Student: A tryptophan on one of the target's strands stands out at this site. The target is a TIR domain-containing protein from Solanum: MEEFEQQKISVSLPSLRLDYDVFLSFRGSTREKITKNLYNALDSKGIRVFRDSEGLTQGDEISTGLVEAINDSAAVIAIISSDYASSRWCVEELATFCELSKLVLPVFYKVNPSDVRRQQGTFFNDFRDLERKSKPEKMARWRNAMKTVGGISGWVYNNG

The starting minibinder is: SEEEFERLQAKAIKLMAKFQRLEAERREELGSDEPIEKSELLSKEEIEILKKYQKEANKRPYGGLIQFLAKELSDKFGDDEGAKALLKRFAKQQ

In silico complex, binder last:
């Protein structure tokens, strides 16, 4: 019987629990399609999902509220689409997940994981654009996050 | 070690109970529903214990949740390599 595992799922520490089971990280182009579909599937099964809305941050820093949501999530599902890195906030979230040692479950949505690791293919121009607007320290963090996450054995989706 | 984690967890449980009690008292005093930052009610040392616990807890996800997410993502995206890797990773931790 799964008593121990069920207790972990059904019994949460008050505020350390984790207000969320899953943090969804995604680019807005996927919001009304695959991201909404995944959100609804998880939510209908009672999974507590944080779905970040665009614009939660104002300025150069990720907000305290967003960092708290990341910390309060048991896992992160990162839907890495071809335009994921066109938002510096997506790559900043990804770097934050890595620095906080979160469990990251990447979905490589119509992208090659090796292009994610190497910031090539569709990510090349996005990282060039980020580099024009950002300090080298942030770029190093963001490139390292993509390399790390692109090396995780995740879910590759090419057409459907 | 798991013994160190269990001791850390016991400390975190006590600190969160303390925070919740203090937060309820402060909200009642203020007549406000606004969130109160942990730094307003807990010491710097207490907050560091909670941060350490959270970092260690992030390495130990729920077993049932992990199995569910592995299955759901594989079903949704038609690929089971991520699920195999995820479940293998957590089988080693047990």
């Amino acid at each position: 019987m799964e008593e121990f595992e069920q207790q972990k799922i059904s019994v949460s520490l008050p505020s350390l629990r984790l207000d969320y089971d899953v943090f969804l990280s995604f680019r807005g182009s996927t919001r009304e399609k695959i991201t909404k579909n995944l959100y609804n599937a998880l939510d209908s099964k009672g999974i507590r999902v944080f779905r970040d809305s665009e614009g939660l941050t104002q300025g150069d820093e990720i907000s305290t509220g967003l960092v708290e949501a990341i910390n309060d999530s048991a896992a992160v599902i990162a839907i890495i689409s071809s335009d994921y890195a066109s938002s510096r906030w997506c790559v900043e979230e990804l770097a934050t997940f890595c620095e906080l040692s979160k469990l990251v479950l990447p979905v490589f949505y119509k992208v090659n994981p090796s292009d994610v690791r190497r910031q090539q293919g569709t990510f090349f121009n996005d990282f060039r654009d980020l580099e024009r607007k950002s300090k080298p320290e942030k770029m190093a963090r963001w490139r390292n996050a993509m390399k790390t996450v692109g090396g995780i054995s995740g879910w590759v989706y090419n057409n459907g | 070690s798991e013994e160190e984690f269990e001791r850390l967890q016991a400390k975190a449980i006590k600190l969160m109970a303390k925070f919740q009690r203090l937060e309820a008292e402060r909200r009642e005093e203020l007549g406000s529903d606004e969130p109160i930052e942990k730094s307003e009610l807990l010491s710097k040392e207490e907050i560091e214990i909670l941060k350490k616990y959270q970092k260690e807890a992030n390495k130990r996800p729920y077993g049932g949740l992990i199995q569910f997410l592995a299955k759901e993502l594989s079903d949704k995206f038609g690929d089971d390599e991520g699920a195999k890797a995820l479940l293998k990773r957590f089988a080693k931790q047990q």

How do they meet?

Tutor: The binder's third helix lies across a hydrophobic patch, with its Leu73 and Phe77 against that tryptophan, the target's Trp155. Every structure and binding outcome here is computed, not measured. Each design edits the template, the best binder so far.

Student: Consider valine in place of Ile49 and isoleucine in place of Phe90. Do they raise, lower or preserve binding?

Tutor: They raise predicted binding, and both enter the template. Position 49 has no steady contact either way, and Ile90 meets target Leu103 as phenylalanine did. The pose shifts, bringing binder Met16 against target Ile9, but neither edit can be credited alone.

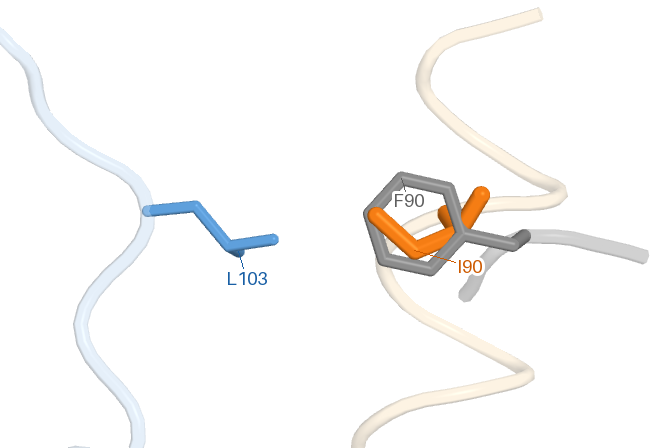
Isoleucine in place of Phe90 beside Leu103, with the old side chain gray, the new one orange and target residues blue. Only one of the repeated predictions is pictured each time, with dashes for its possible hydrogen bonds; the text goes by what most predictions agree on, which may be fewer bonds.

Student: With valine in place of Gln20, isoleucine in place of Asp79 and glutamine in place of Gly82, would it hold more firmly?

Tutor: No, far less firmly, the prediction says, with no reliable pose. Binder loop residues Asp79 and Gly82 hydrogen-bond along the target's Gly154 to Val156 stretch. Replacing a flexible glycine may strain that loop.

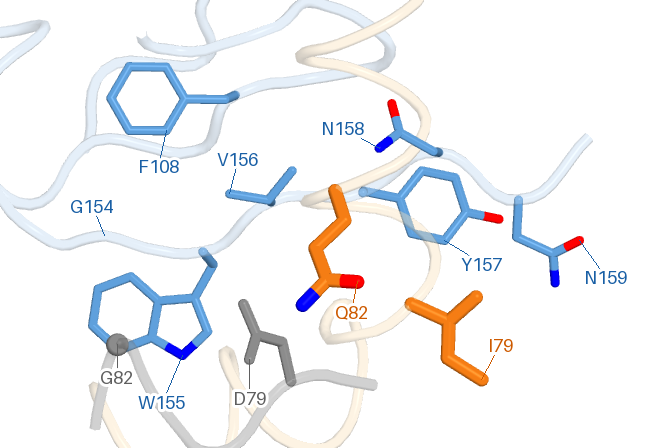
Isoleucine in place of Asp79 and glutamine in place of Gly82, overlaid on the earlier pose near target Gly154, Trp155 and Val156.

Student: How's binding affected by arginine in place of Leu50, tyrosine in place of Leu69 and arginine in place of Ala85?

Tutor: Very negatively in the model, which finds no convincing placement. In the template, Leu50 touches target Phe4, Ala85 touches target Ser153, and Leu69 rests on target Val22 and Leu105. Larger, more polar side chains probably fit these spots poorly.

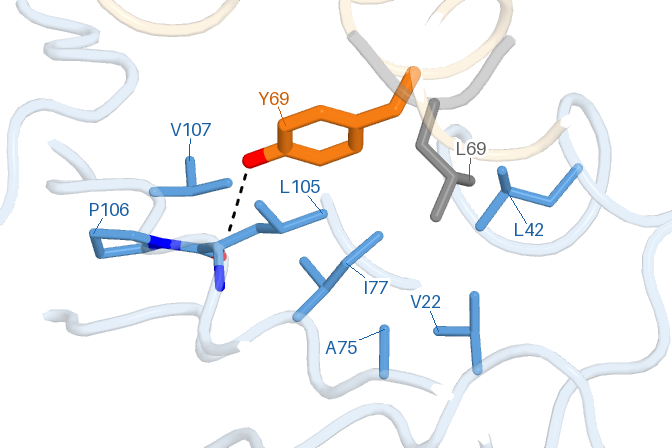
Tyrosine in place of Leu69, with target Val22, Ile77 and Leu105.

Student: I need something at least as good as the template. Do serine in place of Ala70, leucine in place of Glu72 and glutamate in place of Asp79 clear that bar?

Tutor: Yes, they are predicted to surpass it, and all are kept. Position 72 trades a salt bridge with target Lys45 for packing against target Ala41 as well as Leu42, plausibly a better match for that nonpolar surface. Ser70 only grazes target Trp155, and Glu79 loses the aspartate's contacts. The pose shifts, setting the binder's first helix against target Leu103.

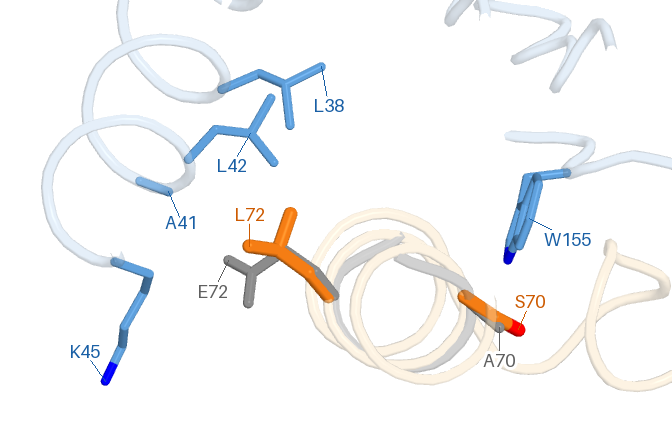
Leucine in place of Glu72 and serine in place of Ala70, with target Ala41, Leu42, Lys45 and Trp155.

Student: Would aspartate in place of Glu6 and histidine in place of Phe77 be worth keeping?

Tutor: No, predicted binding declines sharply and the pose is uncertain. Glu6 forms a salt bridge with target Arg17, while Phe77 nestles among target Ile34, Val107, Trp155 and Tyr157. Smaller, more polar histidine probably fills that pocket badly.

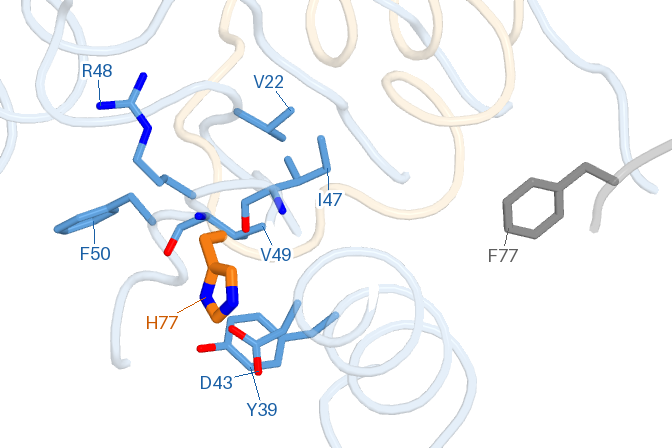
Histidine in place of Phe77, overlaid on the earlier pose near target Val22, Tyr39 and Phe50.

Student: Assess phenylalanine in place of Leu69, phenylalanine in place of Asp80 and serine in place of Glu81. Is affinity gained or lost?

Tutor: Much is expected to be lost. The binder docks differently, with Phe69 leaving target Val22 and reaching Trp155. Positions 80 and 81 lose their bonds to target Val156 and Gly154. The bulky ring at 69 may force that move.

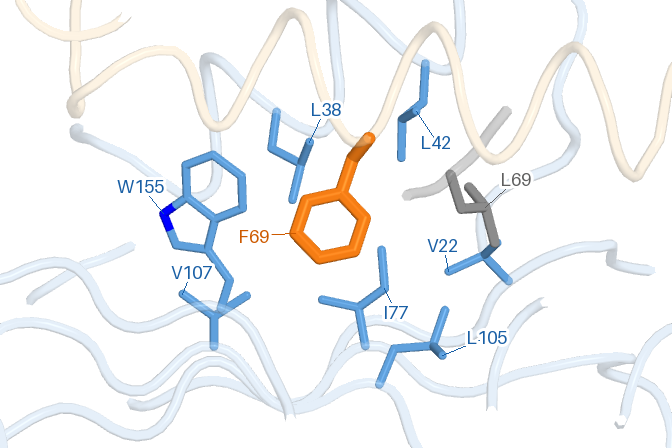
Phenylalanine in place of Leu69, with target Ile77, Leu105, Val107 and Trp155.

Student: Consider asparagine in place of Lys76, aspartate in place of Gly78 and serine in place of Glu81. What happens to binding?

Tutor: It is roughly preserved in the prediction, so the template stays. Asn76 loses contact with target Asn37 and Leu38, and Ser81 with target Gly154, but Asp78 gains a backbone hydrogen bond to target Val156, perhaps compensating. So Ser81 alone is unlikely to explain the previous loss.

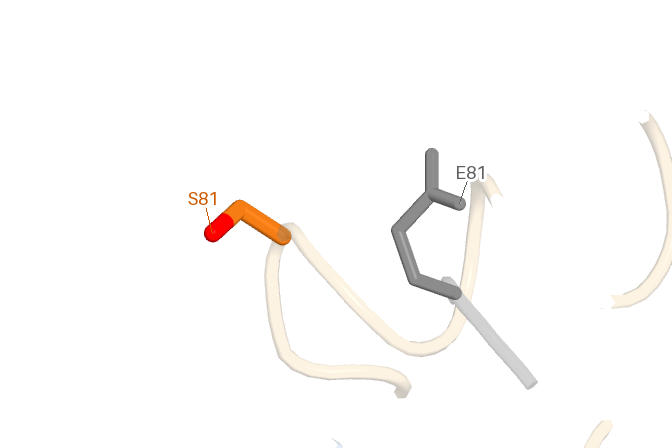
Serine in place of Glu81, with the old binder overlaid on the new pose and no target residue close enough to draw.

Student: Would tyrosine in place of Phe68, methionine in place of Ser70 and tryptophan in place of Phe77 tighten the grip?

Tutor: No, the modelled grip is much weaker, without a dependable pose. Phe68 lies against target Lys45 and Ile47, Ser70 beside target Trp155, and Phe77 in its pocket. Each replacement is larger, so crowding is plausible.

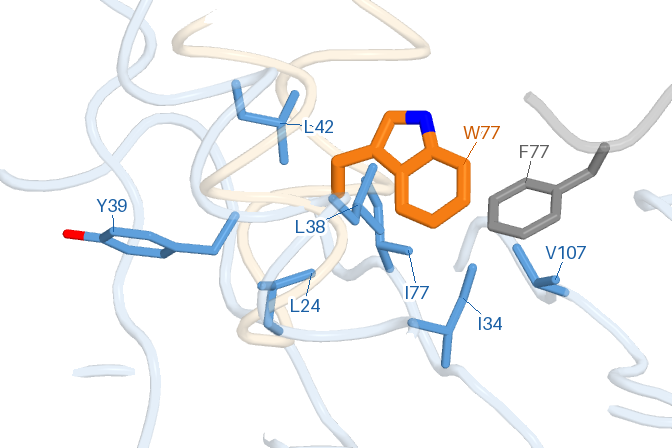
Tryptophan in place of Phe77, overlaid on the earlier pose near target Ile34, Leu38 and Val107.

Student: How's binding affected by histidine in place of Ile13 and isoleucine in place of Leu73?

Tutor: Predicted binding falls steeply, and no clear pose emerges. Ile13 covers target Ala74 and Leu103, and Leu73 sits among target Leu38, Ile77, Leu105 and Trp155. Histidine adds polarity and isoleucine branches nearer the backbone, so either could spoil the fit.

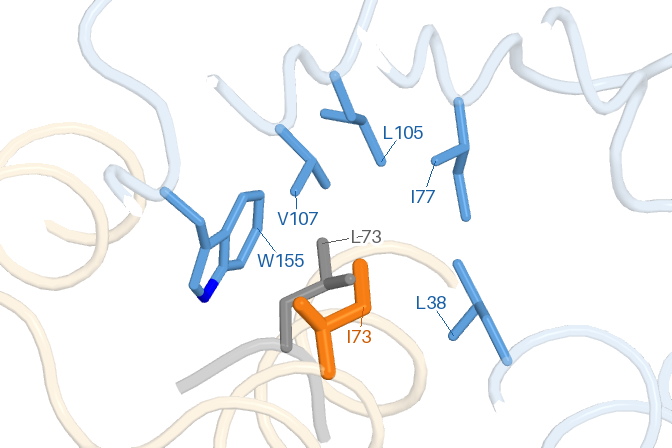
Isoleucine in place of Leu73, with target Leu38, Ile77, Leu105 and Trp155.

Student: Do tyrosine in place of Arg7 and isoleucine in place of Leu72 measure up to the template?

Tutor: Yes, they match it in the prediction without replacing it. Tyr7 loses a glancing contact with target Leu16. Ile72 keeps target Leu42 and exchanges Ala41 for Lys45, suggesting that this position tolerates either shape.

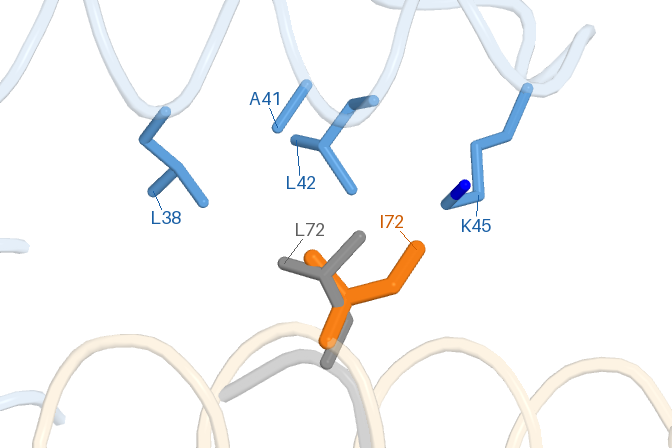
Isoleucine in place of Leu72, with target Ala41, Leu42 and Lys45.

Student: Would aspartate in place of Arg27 and lysine in place of Ser70 be worth adopting?

Tutor: No, computed binding drops a long way. Asp27 lacks the arginine's hydrogen bond to target Gly151, and removing a like charge near target Arg117 doesn't rescue it. Lys70 presses on target Leu105 and Trp155 in a different pose, perhaps because it is too long for the original one.

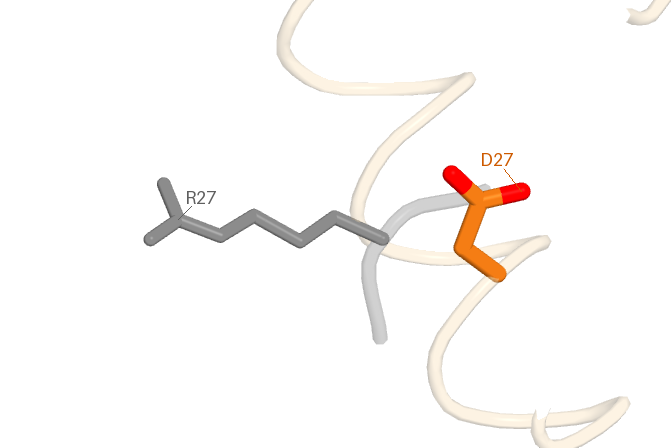
Aspartate in place of Arg27, with the old binder overlaid on the new pose and no target residue near enough to draw.

Student: Assess proline in place of Lys38 and alanine in place of Ser70. Gain or loss?

Tutor: A predicted gain, and both join the template. Restored Ala70 sits against target Trp155, which serine only brushed; a methyl group plausibly suits the ring. Binder Arg27 switches its hydrogen bond to target Ser153. Pro38, like the lysine, makes no steady contact but might stiffen its loop.

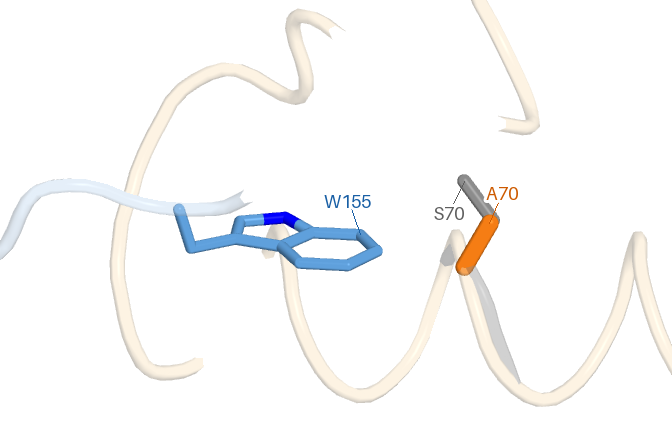
Alanine in place of Ser70, beside target Trp155.

Student: Consider tyrosine in place of Arg7, arginine in place of Ala10 and glutamate in place of Asp33. Is binding raised, lowered or preserved?

Tutor: Preserved, by prediction, and the template stands. Tyr7 makes no lasting contact, Arg10 reaches target Leu18, and Glu33 forms a salt bridge with target Arg117. The contacts don't explain why nothing is gained.

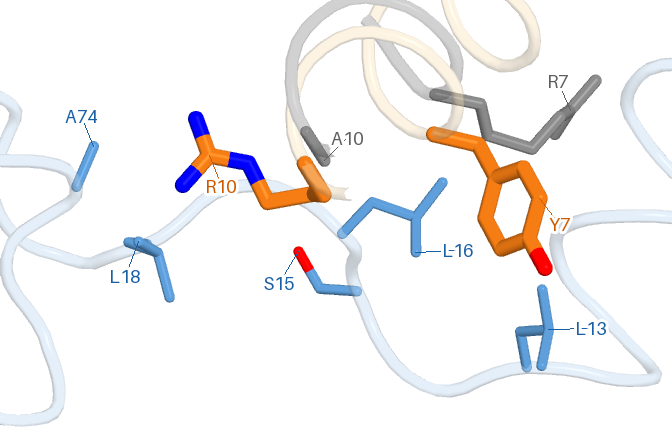
Tyrosine in place of Arg7 and arginine in place of Ala10, near target Ser15, Leu16 and Leu18.

Student: Would it hold more firmly with glycine in place of Glu6 and aspartate in place of Ala17?

Tutor: No, far less firmly in the model. Position 6 has no steady contact either way, but the pose shifts and binder positions 13, 17 and 20 all leave target Leu103. A charge facing that leucine is the likelier cause, though glycine can also weaken a helix.

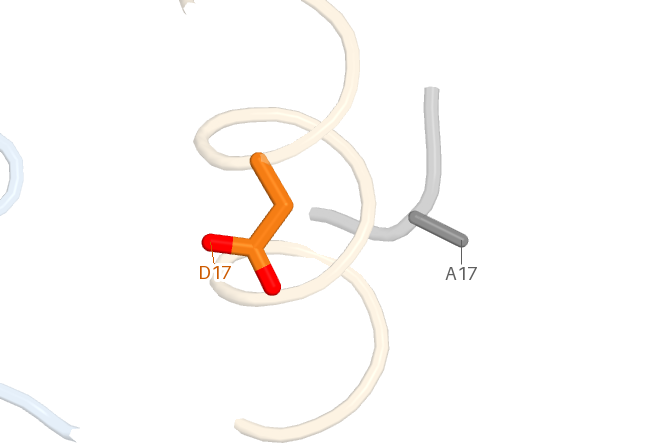
Aspartate in place of Ala17, with the old binder overlaid on the new pose and no target residue within drawing range.

Student: How's binding affected by valine in place of Arg27 and glycine in place of Leu69?

Tutor: It is predicted to suffer badly, with no trustworthy pose. Valine cannot supply the arginine's side-chain hydrogen bonding near target Ser153, and glycine presumably leaves a hole over target Val22 and Leu105.

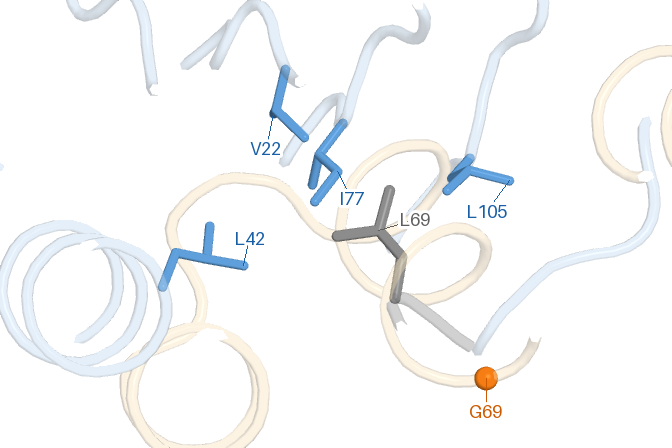
Glycine in place of Leu69, overlaid on the earlier pose near target Val22 and Leu105.

Student: Which design is best overall?

Tutor: The template carrying Pro38, Val49, Leu72, Glu79 and Ile90. Its interface is confidently modelled, and it is predicted to bind far better than the start: SEEEFERLQAKAIKLMAKFQRLEAERREELGSDEPIEPSELLSKEEIEVLKKYQKEANKRPYGGLIQFLAKLLSDKFGEDEGAKALLKRIAKQQ

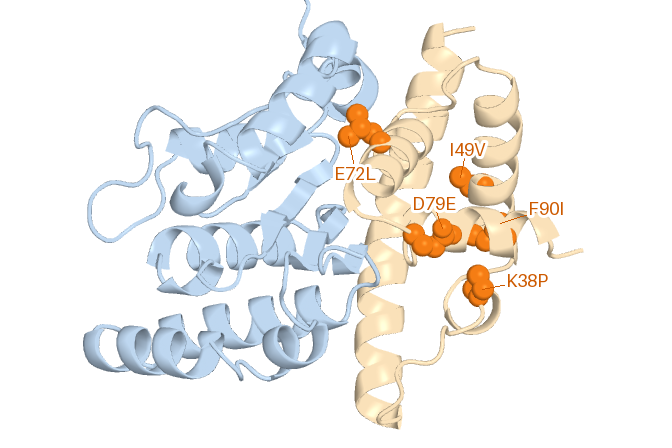
The final complex, target pale blue and binder pale orange, with side chains that differ from the start as orange spheres.

Student: What does this target want from a binder?

Tutor: The predictions favor closely fitted hydrophobic side chains on the binder's third helix: Phe68, Leu69, Leu73 and Phe77, with small Ala70 against target Trp155 and leucine or isoleucine at 72. The following loop hydrogen-bonds to target Gly154 and Trp155, with some room for variation. On the first helix, they favor nonpolar Ile13 and Ala17 over target Leu103, and Arg27 near target Ser153.

Since the edits come in groups, individual blame is an inference. Still, the predictions argue against resizing or reshaping binder positions 69, 73 and 77, putting long side chains at 70, replacing Arg27, or facing target Leu103 with polar or charged groups at 13 and 17.